Shaping a minibinder against dihydroorotate dehydrogenase

The binder covered a mixed surface on dihydroorotate dehydrogenase (quinone) from Eubacteriales: a helix bearing acidic side chains and an arginine, a loop with proline and tryptophan, and a neighbouring stretch containing methionine and tyrosines. The 91-residue minibinder met it mainly through helix 4, with helix 3 alongside.

Target sequence: MEHINKKYYDGFEGEPEIQIIYRKGDDSQILVMWEGYFDQIMRLINPDESGWTGLSYYYNMYLGWYEESPWKIEDLQMALKQFESINSQKLCSEAKEILVSICDMINEAISNNYELFIARE

Starting binder: MSLEERIQEFFDEVLENFDEIDIEDVVEESVEKFFEMDFEPTEETLRVLVKVAKALDKNSDLSPEERFKLLLVLQEVGFELKQRIYKQRRQ

The two are predicted to dock like this:
Amino acid sequence: MEHINKKYYDGFEGEPEIQIIYRKGDDSQILVMWEGYFDQIMRLINPDESGWTGLSYYYNMYLGWYEESPWKIEDLQMALKQFESINSQKLCSEAKEILVSICDMINEAISNNYELFIARE
Amino acid sequence: MSLEERIQEFFDEVLENFDEIDIEDVVEESVEKFFEMDFEPTEETLRVLVKVAKALDKNSDLSPEERFKLLLVLQEVGFELKQRIYKQRRQ
């Protein structure tokens, strides 16, 4: 059974989309968004002297979404810290809501020991 | 000159300017320079941009400060390039 939230993709037909996929046993919860919103969020995660790590590295350096999708978010604690570091006042209202939803999904995945994936279509 | 060679030229110019400029100025000037070079806002351009930056990151004699500046330039140029790709598609 899938629960799919497409609120943040409405009006962007034909544009690239990003999916955050929370798999919990036989069920899944999928957050779908216009790629432009995700870009606004990800640009606010700065590299350090060692570069990007985890999800941020995947997004910026190797593939973004061009060669390997869906991708399992391998270090959920790191991803959560990266998203929580963002000053949400720099985001539009839709991107703020998306950021909250992503953090909630990551927290649930950690708490329940389930997996999160990210995909681009 | 190939797209890859043109993008390498861009990064070479960015690296030449690192020593005397604050990071915010380097990023702003680099974004302006990139788009003054008339690259087409396409996914191919974005992919080649990332490919060249990745090669520099892997093969670098770059100091940590230089590497940090390079990655911030990549991040901001990549973001602006994507915005232009989106605008072109929405015409």

All structures and outcomes here were computed, and none was confirmed by experiment. Replacements were always in the binder, and each mutant was compared with the baseline, the best design up to that point.

1. V50→G + R67→Y + F68→V + Q75→W spanned helices 3 and 4. V50 had touched target M61, R67 had hydrogen-bonded to the target's E49 and S50 backbone, and F68 had covered target P47 and D48. Q75 had bonded to the target's R43 and I45 backbone. The predicted effect was much weaker binding. No reliable placement emerged, perhaps because backbone bonds and nonpolar cover were removed together.

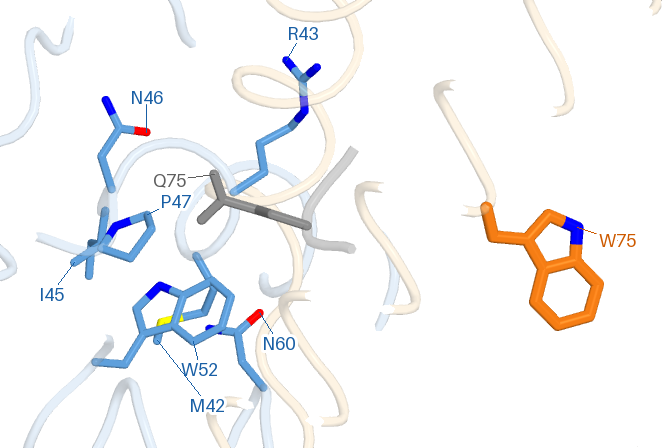
Q75→W laid onto the earlier pose near target R43, I45 and W52, with the old side chain gray, the new one orange and target residues blue. Only one of the repeated predictions is pictured each time, with dashes for its possible hydrogen bonds; the text follows the consensus of the predictions, so the two can differ.

2. P64→A + G78→K altered helix 4, where P64 had rested against target E49 and G78 had lacked a lasting partner. This mutant was predicted to engage the target far more tightly, and became the baseline. A64 made no persistent contact, while K78 hydrogen-bonded to target N60 and the Y59 backbone. Lysine's reach probably helped, though replacing glycine and proline may also have steadied the helix.

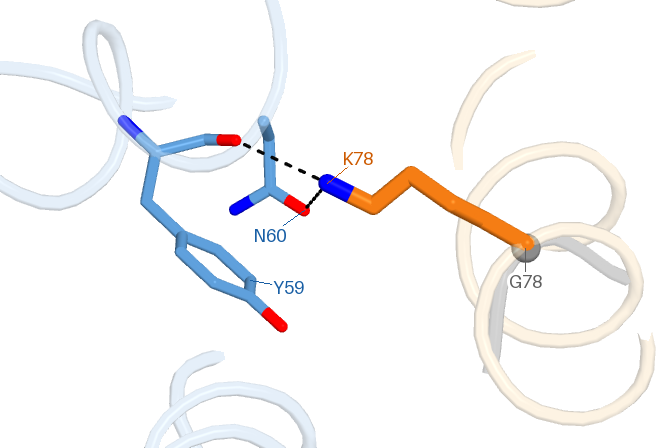
G78→K with target Y59 and N60.

3. K78→N + K82→Y removed that lysine and another, which had formed salt bridges with target E35 and D39. Modelled affinity declined sharply. The complex could not be placed with confidence, plausibly because asparagine was too short and tyrosine offered the acids no positive charge.

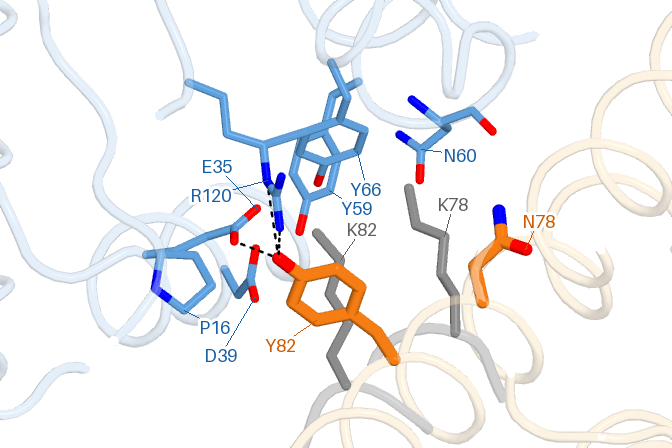
K78→N and K82→Y with target residues including E35, D39, Y59 and N60.

4. In D57→E + L71→I + Q75→L + F79→M, D57 on helix 3 had touched target M61, and L71 had lain against target P47, W52 and M61. Q75 had held its backbone bonds, and F79 had covered target D39, Q40 and R43. Computed affinity moved steeply downward. E57 bonded to target Y57, but I71 left M61, M79 left D39 and Q40, and L75 touched only W52. Leucine's side chain cannot hydrogen-bond, a likely part of the cost.

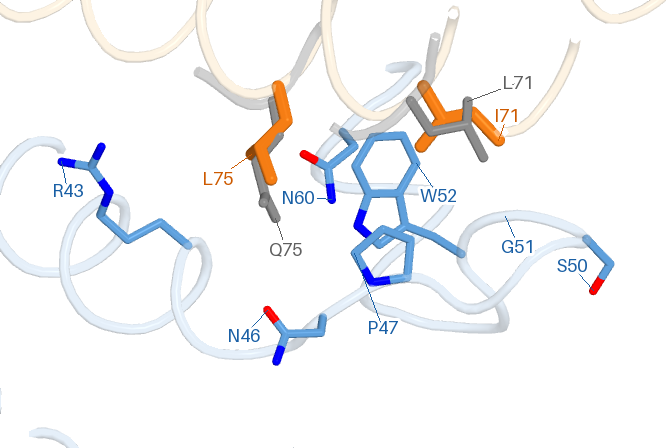
L71→I and Q75→L with target residues including R43, P47 and W52.

5. E43→F + L71→I replaced a helix 3 glutamate, salt-bridged to target R120 in the baseline, and the leucine beside target P47, W52 and M61. The expected result was much weaker binding. F43 traded the salt bridge for contact with target P16, and I71 again lost M61. The missing charge pair or isoleucine's branching close to the backbone could have been responsible.

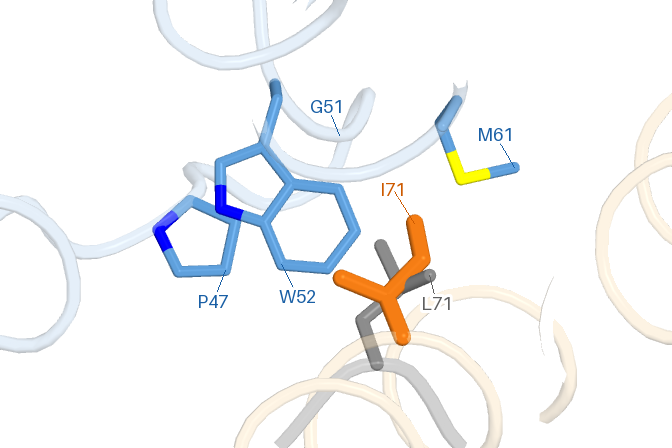
L71→I with target P47, G51, W52 and M61.

6. L71→A + L72→V + L74→E + E76→R rewrote the middle of helix 4. The leucines had collectively covered target P47, W52 and M61, and E76 had paired with target R43. The mutant was modelled as gripping far less tightly than the baseline. The binder shifted, E74 only grazed W52 and M61, and R76 found no steady partner. Thinner nonpolar cover and a reversed charge probably both hurt.

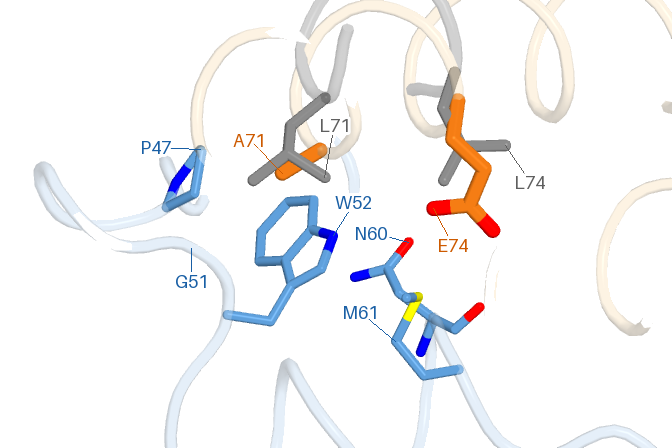
L71→A and L74→E with target residues including P47, W52 and M61.

7. F68→L + F79→H exchanged the rings lying on target P47 and on target D39, Q40 and R43, respectively. Predicted affinity declined. L68 kept P47 and added D48, whereas H79 retained only R43, suggesting that the smaller, more polar ring covered the target helix less well.

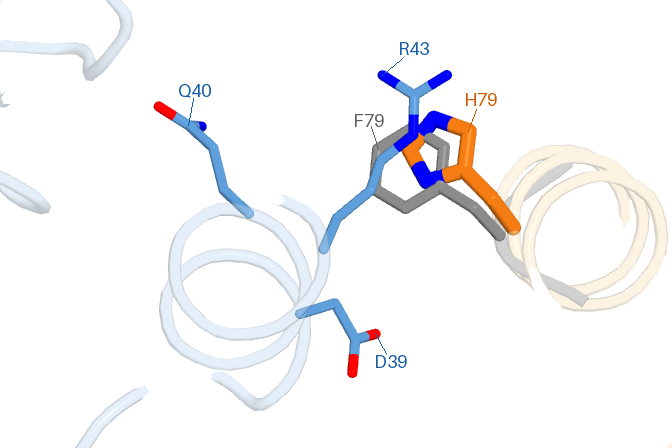
F79→H with target D39, Q40 and R43.

8. A53→L + L71→S changed a helix 3 alanine that had brushed target M61 and the leucine against target P47, W52 and M61. Affinity was computed to move downward. L53 settled against M61, but S71 kept only W52, and binder Q75 lost its bond to the target R43 backbone. Small, polar serine seemed a poor match for this nonpolar patch.

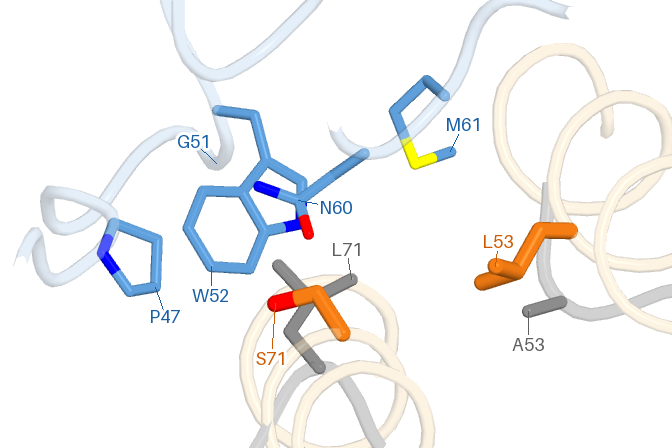
A53→L and L71→S with target residues including P47, W52 and M61.

9. F79→N + R90→M replaced the ring over target D39, Q40 and R43, and a helix 4 arginine that had touched target F12 and paired with E15. Binding was predicted to become much weaker. M90 met target F12, E15 and W34, while N79 reached only R43. The added nonpolar contact apparently could not repay the lost ring and salt bridge.

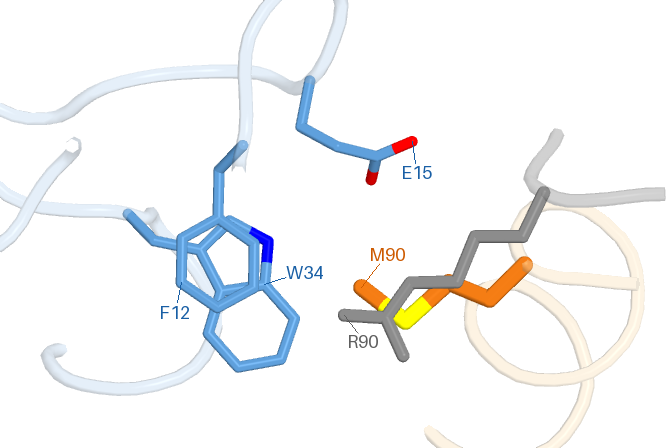
R90→M with target F12, E15 and W34.

10. K54→R + F68→Y involved a helix 3 lysine against target M61 and the phenylalanine on target P47. This binder was expected to engage the target more tightly, and both replacements entered the baseline. R54 hydrogen-bonded to the M61 backbone and reached target L63, while Y68 covered P47 and D48. Either extension may have helped. Binder K78 lost its bond to the target Y59 backbone, so that bond appeared dispensable.

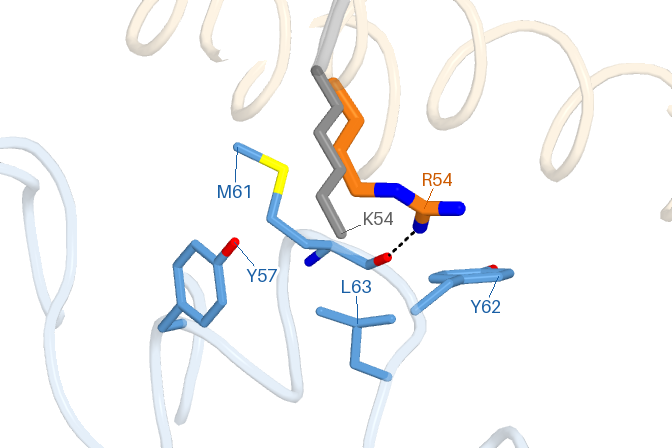
K54→R with target Y57, M61, Y62 and L63.

11. L71→I + L74→M replaced leucines that had touched target P47, G51 and W52, and target W52 and M61, respectively. Modelled affinity declined greatly. I71 kept the same partners, but M74 left W52 and M61 for target N60, and binder K78 lost its bond to N60. Uncovering the tryptophan was a plausible cause, although I71 had also featured in earlier losses.

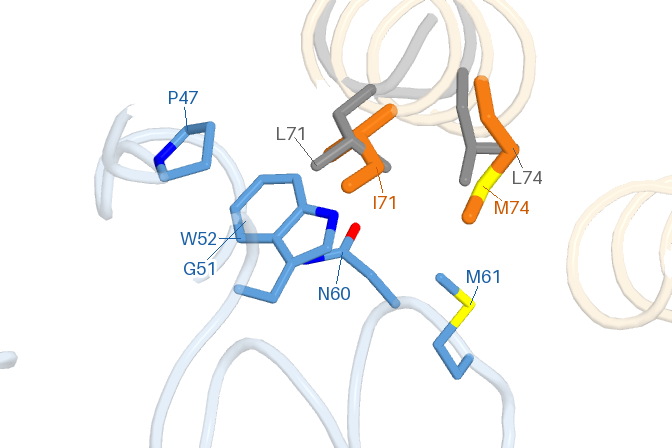
L71→I and L74→M with target residues including W52, N60 and M61.

12. In Q8→E + D19→E + V50→I + L74→Y, Q8 in helix 1 and D19 in a loop had had no stable target contact. V50 had touched target M61 and Y62, and L74 target W52 and M61. Predicted affinity moved upward, and all four replacements joined the baseline. The glutamates stayed out of contact and I50 merely skimmed M61. Y74 kept W52 and hydrogen-bonded to the target N60 backbone, making it the likeliest contributor.

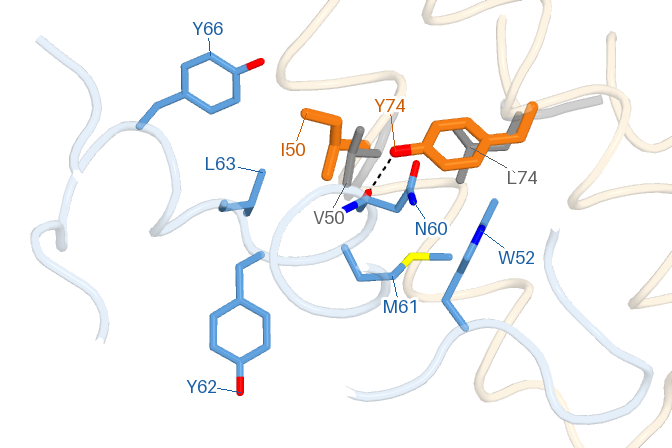
V50→I and L74→Y with target residues including W52, N60, M61 and Y62.

13. M37→K + I50→V + K78→P + R89→L changed M37 in helix 2, which had no regular partner, and I50, at the edge of target M61. K78 had bonded to target N60, and R89 to the target G14 backbone. The computed effect was far weaker binding. No dependable pose was found. Proline was the main suspect, since it disrupts helices and cannot supply lysine's hydrogen bond.

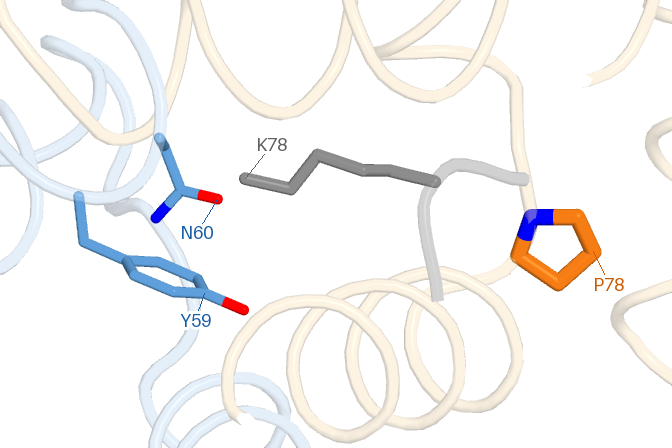
K78→P laid onto the earlier pose, with target Y59 and N60.

14. In I50→F + R54→W + L72→V + F79→S, I50 had skimmed target M61 and R54 had bonded to its backbone. L72 had touched target N46 and P47, and F79 target D39, Q40 and R43. The mutant was predicted to hold the target much less tightly. F50 spread across target N60 to L63, but W54 lost the backbone bond, V72 lost N46, and S79 kept only R43, adding a hydrogen bond to it. These losses presumably outweighed the gains.

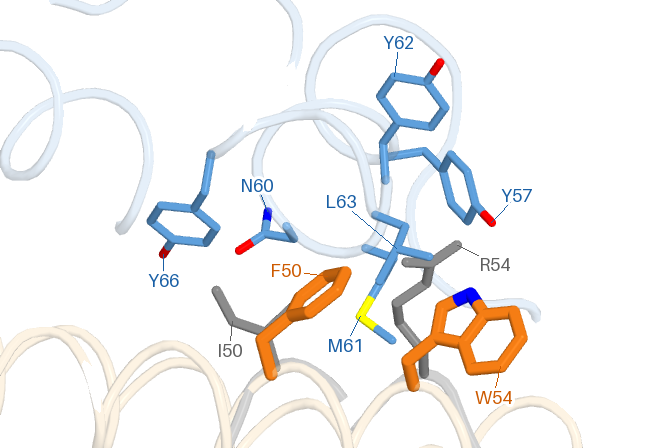
I50→F and R54→W with target residues including N60, M61, Y62 and L63.

15. I50→V + D57→A shortened helix 3 residues that had both touched target M61, I50 only lightly. Expected affinity held about steady, and the baseline was retained. V50 met target M61 and Y62, while A57 nearly lost M61. Neither larger side chain seemed essential, unless the effects cancelled.

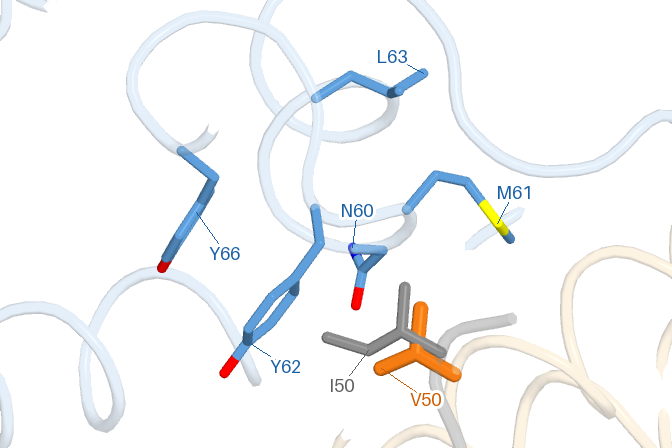
I50→V with target N60, M61, Y62, L63 and Y66.

16. A53→R + F79→H replaced the alanine brushing target M61 and the ring over target D39, Q40 and R43. Modelled affinity moved sharply downward. R53 leaned on M61 and H79 hydrogen-bonded to R43, but D39 and Q40 lost the ring's cover, and binder K78 lost its bond to target N60. As with the other replacements of F79, reduced coverage probably contributed.

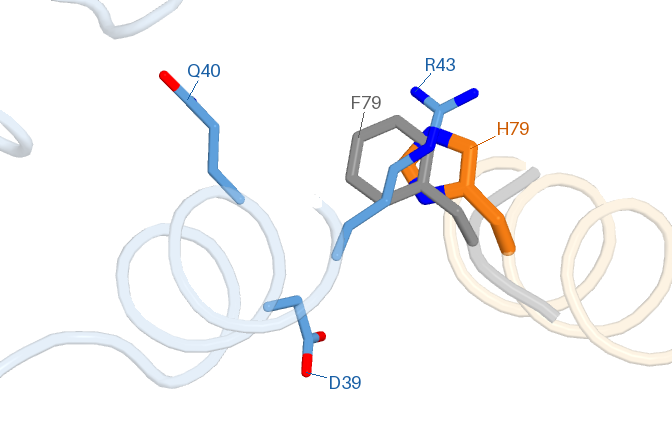
F79→H with target D39, Q40 and R43.

The best design was mutant 12, carrying Q8→E + D19→E + V50→I + K54→R + P64→A + F68→Y + L74→Y + G78→K. It was predicted to bind far better than the start, with a confidently modelled interface.

Final binder: MSLEERIEEFFDEVLENFEEIDIEDVVEESVEKFFEMDFEPTEETLRVLIKVARALDKNSDLSAEERYKLLLVYQEVKFELKQRIYKQRRQ

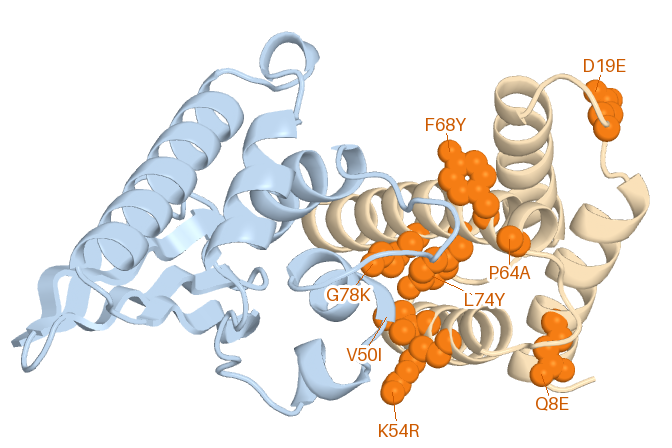
The whole final complex, with the target pale blue, the binder pale orange and side chains that differ from the start as orange spheres.

The predictions favored a nonpolar core on helix 4: leucines at binder positions 71 and 72 and tyrosines at 68 and 74 around target P47 and W52, with phenylalanine at 79 across target D39, Q40 and R43. They also favored side chains that hydrogen-bond to the target, with binder Q75 reaching the R43 and I45 backbone, R54 the M61 backbone, and Y74 and K78 reaching N60. Binder E76 complemented target R43, while binder K82 and Y86 served target E35 and D39.

The models disfavored mutants that replaced L71, even with isoleucine, shrank F79, removed K78 or Q75, or gave up salt bridges. Extra bulk near target M61 did not rescue such losses, whereas modest trimming at binder positions 50 and 57 was tolerated. Because replacements always came in groups, these preferences remain inferences about individual positions.